Interviewer: The target is a STAS domain-containing protein: MDATKPIVLVIAGHLTPAEVPRFYEELYERLYGELAALPDDFGAAEVICEVGGLVRPNLAAVEVLARLRLDARRRGCRVRLRGAARELRLLLDLVGLGDMAL

The starting binder is a nanobody: QVQLQESGGGLVQAGGSLRLSCTTSGRTFINYTDSWFRQAPGEEREFVGAINDGNGITYYADSVKGRFTISRDNAKNTFYLQMNSLKTEDTAVYYCAANRRSIPIIIESDAYWGQGTQVTVSS

What does the site look like?

Designer: On the target, a strand running from I7 to I11 leads into a loop, A12 to L15. Nearby, a helical surface mixes hydrophobic F23, L27 and L31 with charged E19, R22, E26, R30 and E34. Numbering is sequential along each chain, with no antibody scheme. Every structure and outcome here is a computed prediction, untested by experiment.

Interviewer: What does I106->L + I107->V do in the binder's CDR3 loop?

Designer: It scores below the start. Both mutations keep the side chains hydrophobic, but neither design is placed reliably on the target, so contacts cannot explain the drop.

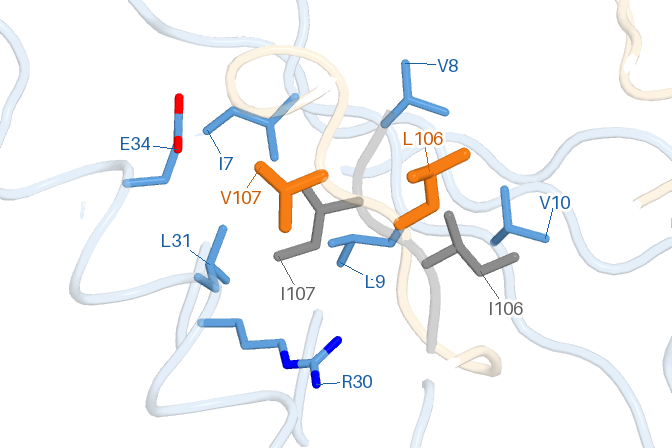
I106->L + I107->V near target I7 to V10, R30, L31 and E34, with old side chains gray, new ones orange and target residues blue. These views use one predicted model apiece and draw its polar contacts as dashes; some don't hold up in repeat predictions, and the text doesn't count them.

Interviewer: And I106->P + I107->V + E108->T?

Designer: This also scores below the start. Proline removes a backbone hydrogen bond donor and threonine removes a charge, but without a dependable pose the cause stays open.

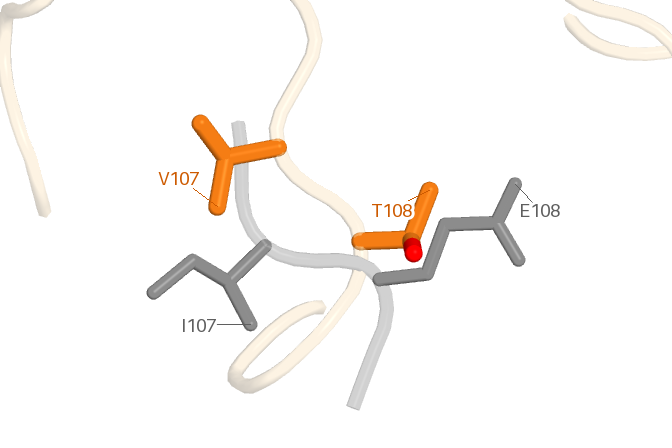
I107->V + E108->T, with the old binder laid onto the new pose and no target residue close enough to draw.

Interviewer: What about I106->V + D110->N, in the same loop?

Designer: The modelled interaction gets weaker. One side chain shrinks and the other loses its charge, again with no trustworthy contacts to interpret. The start remains the running best.

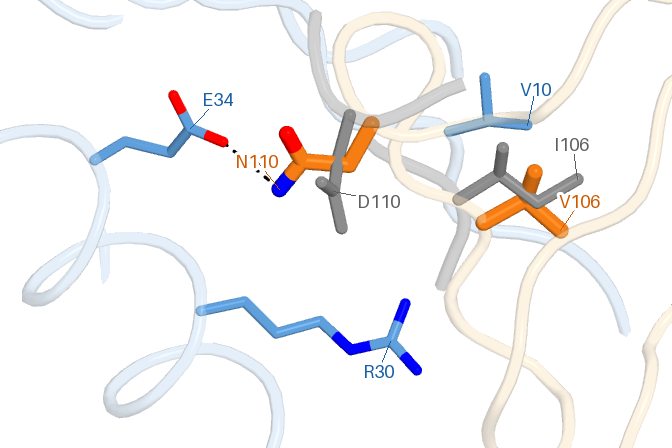
I106->V + D110->N with target V10, R30 and E34.

Interviewer: How does R101->G + I103->F fare, earlier in CDR3?

Designer: It scores far above the start and becomes the running best. The binder now has a well-defined pose, with its F103 against target E19, R22 and F23, and its G101 just grazing target E26 and R30. The aromatic ring may suit that helical patch, while glycine may remove crowding and repulsion near target R30. Either mutation, or both, could account for the gain.

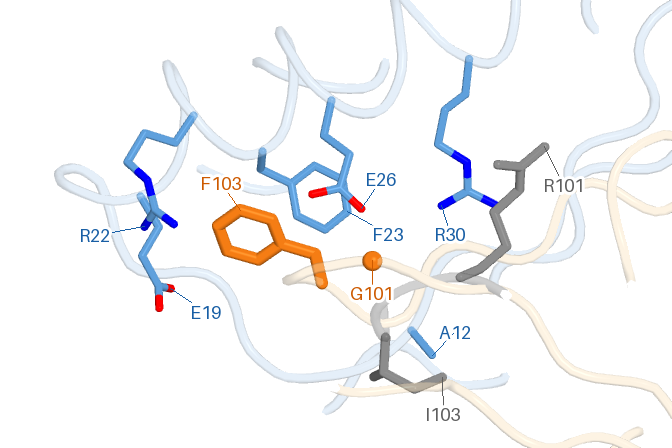
R101->G + I103->F with target E19, R22, F23, E26 and R30.

Interviewer: What happens with N99->W + G101->W?

Designer: The modelled interaction gets much weaker, and the pose becomes uncertain. In the running best, both CDR3 positions only brush target R30. There may be too little room for two tryptophans, or the loop may need glycine's flexibility.

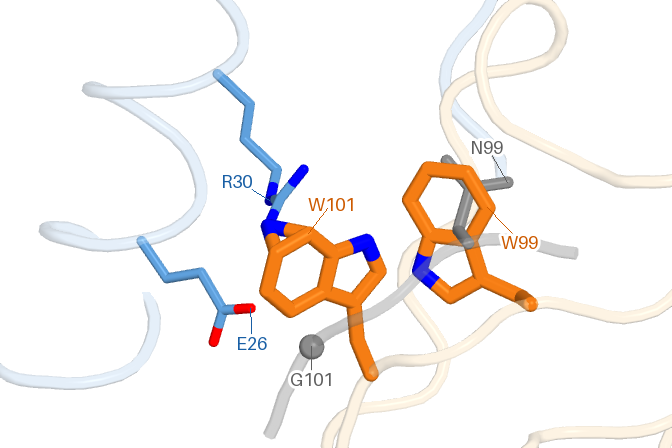
N99->W + G101->W with target E26 and R30.

Interviewer: And Y59->T + R100->K + P104->R, spanning CDR2 and CDR3?

Designer: That scores below the running best. In CDR2, binder Y59 rests against target A12, G13, G53 and V55, whereas the smaller threonine reaches only A12 and G53. Binder positions 100 and 104 keep their backbone hydrogen bonds to target R30 and A12, respectively. Lost packing is a plausible cause, though it is not isolated.

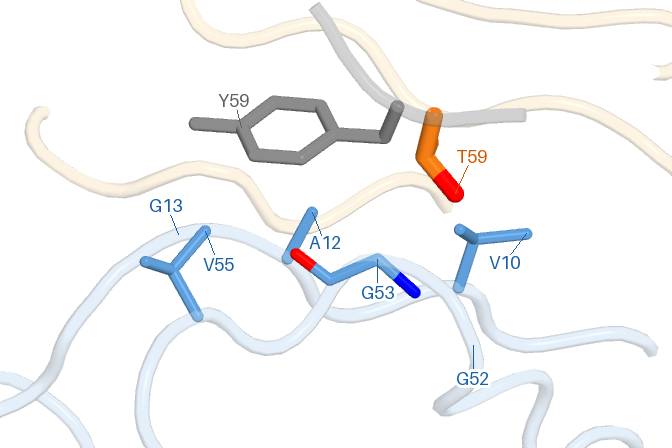
Y59->T with target A12, G13, G53 and V55.

Interviewer: What about Y59->F + I105->K?

Designer: It falls far below the running best, with no reliable placement. Binder I105, in CDR3, had nestled among target F23, E26, L27 and R30. Lysine probably pays heavily for bringing a charge into that partly hydrophobic patch, although losing the hydroxyl of binder Y59 could contribute.

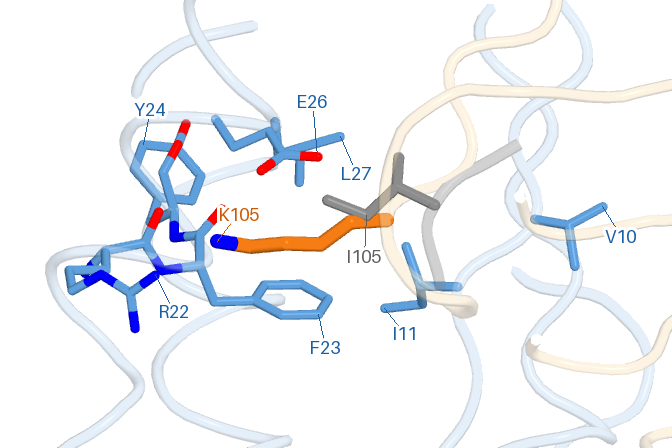
I105->K laid onto the earlier design's pose, with target I11, F23, E26 and L27.

Interviewer: How about P104->G + I105->R?

Designer: The modelled interaction again gets much weaker, and the pose is unclear. Binder P104 had lain against target A12, their backbones hydrogen bonded. Glycine may loosen that stretch, while arginine puts a charge where isoleucine met target F23 and L27.

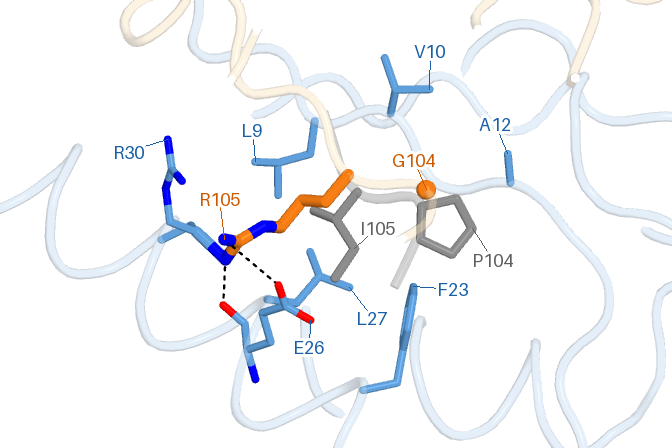
P104->G + I105->R with target A12, F23, E26, L27 and R30.

Interviewer: What does N99->Y + I106->W do?

Designer: It scores far below the running best. Locally it looks attractive: binder Y99 contacts and hydrogen bonds to target R30, and W106 keeps the backbone bond and packing with target V10. Elsewhere, however, binder D110 loses its salt bridge to target R30, and binder S109 its hydrogen bond to target E34. Accommodating the large rings may cost more than the new contacts return.

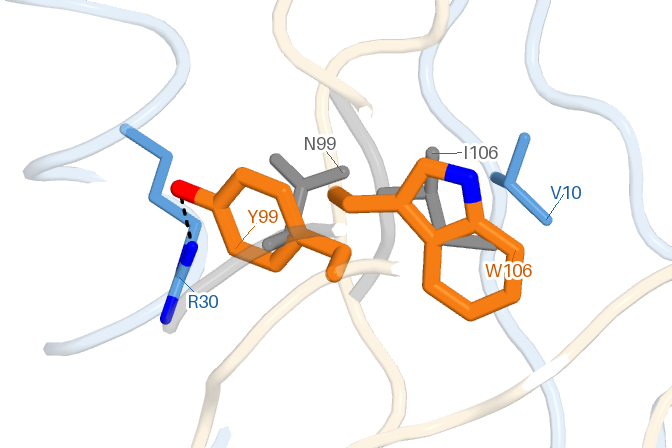
N99->Y + I106->W with target V10 and R30.

Interviewer: And R100->E + I107->V + D110->S, all in CDR3?

Designer: The modelled interaction gets stronger, and all three mutations carry forward. Binder E100 keeps the backbone bond to target R30 and adds packing and a salt bridge with it. Binder S110 gives up aspartate's bridge to R30 but removes a negative charge beside target E34. Binder V107 stays against target R30 and L31, trading L9 for E34. Better charge matching along the helix is a reasonable reading, without singling out one mutation.

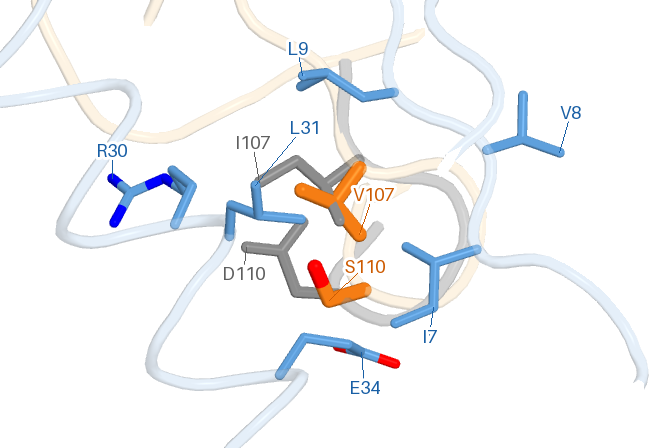
I107->V + D110->S with target L9, R30, L31 and E34.

Interviewer: What comes of E100->D + E108->V?

Designer: This design scores below the new running best. Binder D100 keeps its backbone bond to target R30 but loses the packing and salt bridge, presumably because aspartate is shorter. Binder V108 preserves the backbone bond and contact with target V8, so the visible loss is at position 100.

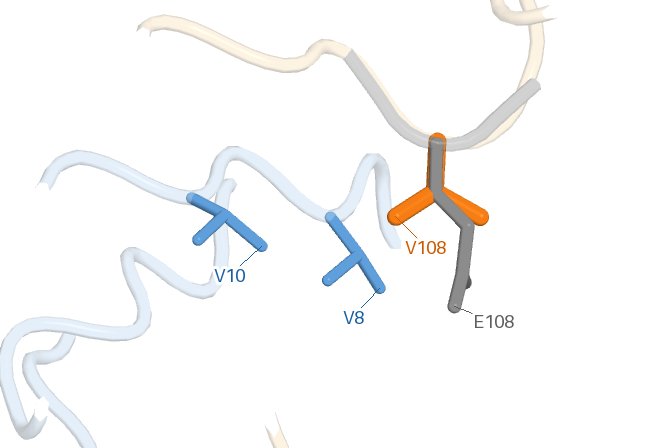
E108->V with target V8 and V10.

Interviewer: And S102->D + I105->L, in the middle of CDR3?

Designer: The modelled interaction gets much weaker. Binder D102 gains a salt bridge to target R22, but replaces serine's side-chain hydrogen bond to target E26 with a likely repulsion. Binder L105 still meets target F23, E26 and L27 but loses I11. Both charge and side-chain shape may matter here.

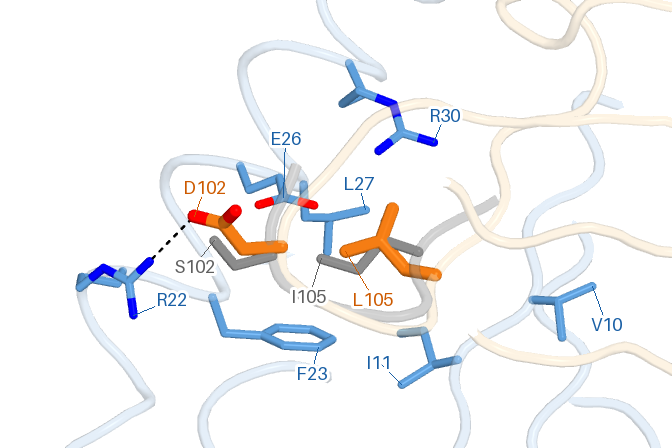
S102->D + I105->L with target I11, R22, F23, E26 and L27.

Interviewer: How does G101->K + F103->L + E108->M fare?

Designer: It scores far below the running best, and the pose shifts. Binder K101 brings a positive charge against target R30. Binder L103 loses the ring's contacts with the helix and only skims target A12, while M108 keeps its hold on target V8. Repulsion and lost aromatic packing are the likeliest causes.

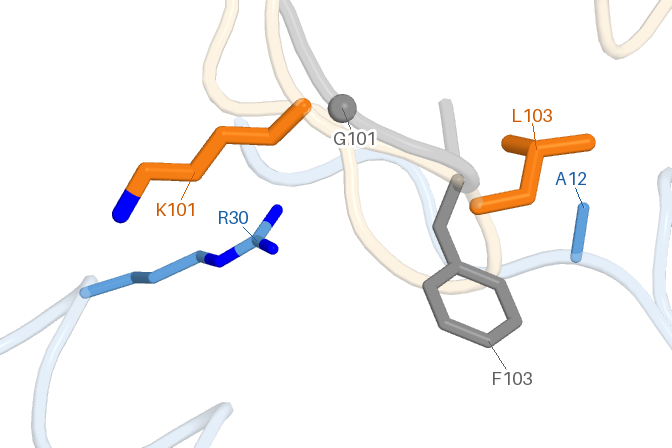
G101->K + F103->L with target A12 and R30, the old binder laid onto the new pose.

Interviewer: What about I106->L + E108->Y?

Designer: It scores about level with the running best, which stays in place. The backbone bonds to target V10 and V8 persist, as they need no particular side chain. Binder Y108 adds contact with target V10 and binder S102 gains a hydrogen bond to target R22, but binder E100 loses its salt bridge. These changes may offset one another.

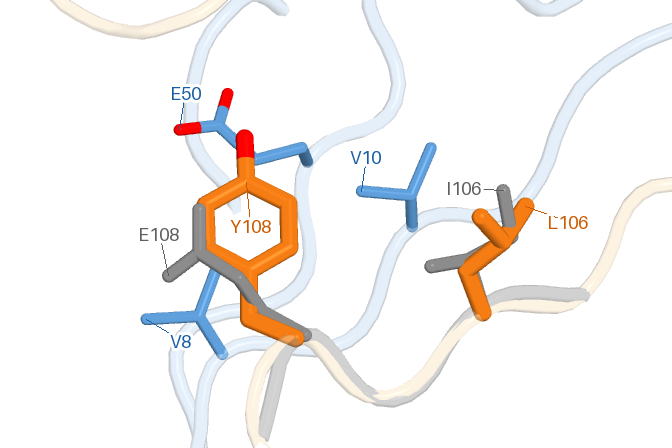
I106->L + E108->Y with target V8, V10 and E50.

Interviewer: And Y59->Q + F103->W?

Designer: This scores above the running best and replaces it. Binder W103 still covers target E19, R22, F23 and E26, and its larger ring also reaches L15. Binder Q59 keeps contact with target G13 and extends to H14, hydrogen bonding to its backbone. Salt bridges also move: binder R45 gains one to target E50, while binder E44 and E100 lose theirs to target R82 and R30. Fuller coverage of the target loop may explain the gain.

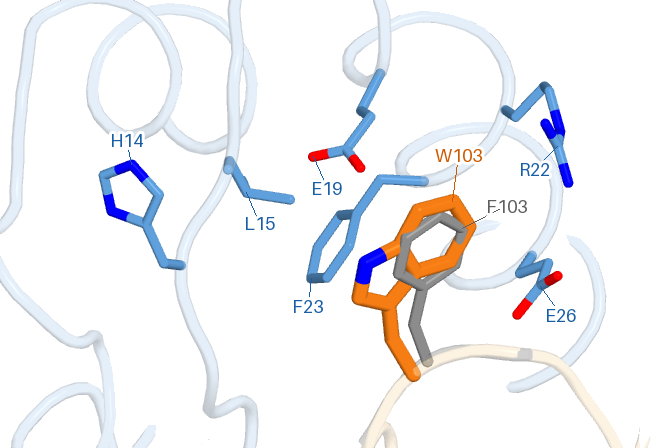
F103->W with target H14, L15, E19, R22, F23 and E26.

Interviewer: What does W103->K + I105->W + E108->I do?

Designer: The modelled interaction gets much weaker, and the binder has no dependable placement. Lysine removes the ring that spanned target L15 and the helix, and tryptophan may be too bulky where binder I105 fitted among target I11, F23 and L27. Any effect of binder position 108, previously against target V8, cannot be separated out.

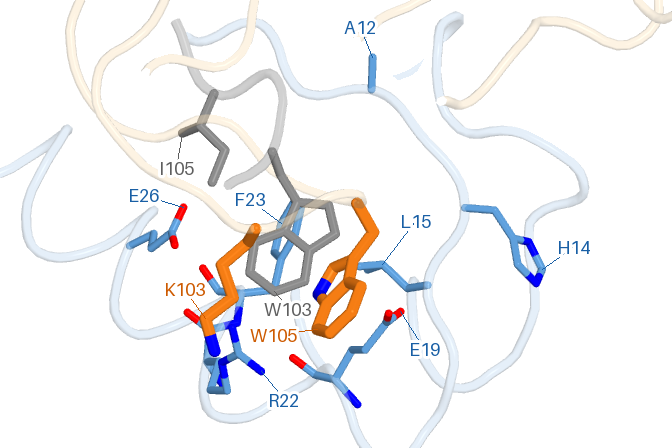
W103->K + I105->W laid onto the earlier design's pose, with target L15, E19, R22, F23 and E26.

Interviewer: Which design is best overall?

Designer: The one carrying Y59->Q + R100->E + R101->G + I103->W + I107->V + D110->S. It scores far above the start and has a confidently predicted interface.

Its sequence is: QVQLQESGGGLVQAGGSLRLSCTTSGRTFINYTDSWFRQAPGEEREFVGAINDGNGITQYADSVKGRFTISRDNAKNTFYLQMNSLKTEDTAVYYCAANEGSWPIIVESSAYWGQGTQVTVSS

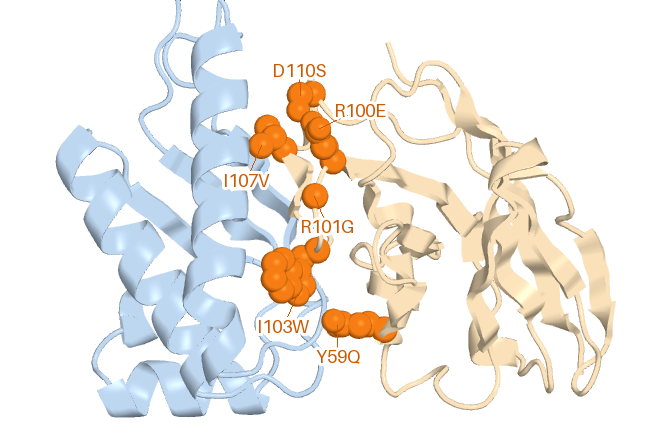
The whole final complex, with the target pale blue, the binder pale orange and side chains that differ from the start as orange spheres.

Interviewer: So what does this target want from a binder?

Designer: The predictions favor a CDR3 that pairs with the target strand while presenting side chains to the helix. Binder P104, I106 and E108 bond backbone to backbone with target A12, V10 and V8. Facing the helix, the better designs have an aromatic at binder position 103, isoleucine at 105 and a compact hydrophobic residue at 107, supported by glycine at 101 and a serine at 102 that hydrogen bonds to target E26.

They also favor glutamate at binder position 100 near target R30, neutral serine at 110 and glutamine at 59 against the target loop, though each arrives with other mutations. In the binder's framework, F37 and F47 add packing, while R45 and D62 form salt bridges with target E50 and R56.

The designs that score poorly suggest what to avoid in the binder: large residues at 99 and 101, a negative charge at 102, loss of the ring at 103, and charge or a different shape at 105.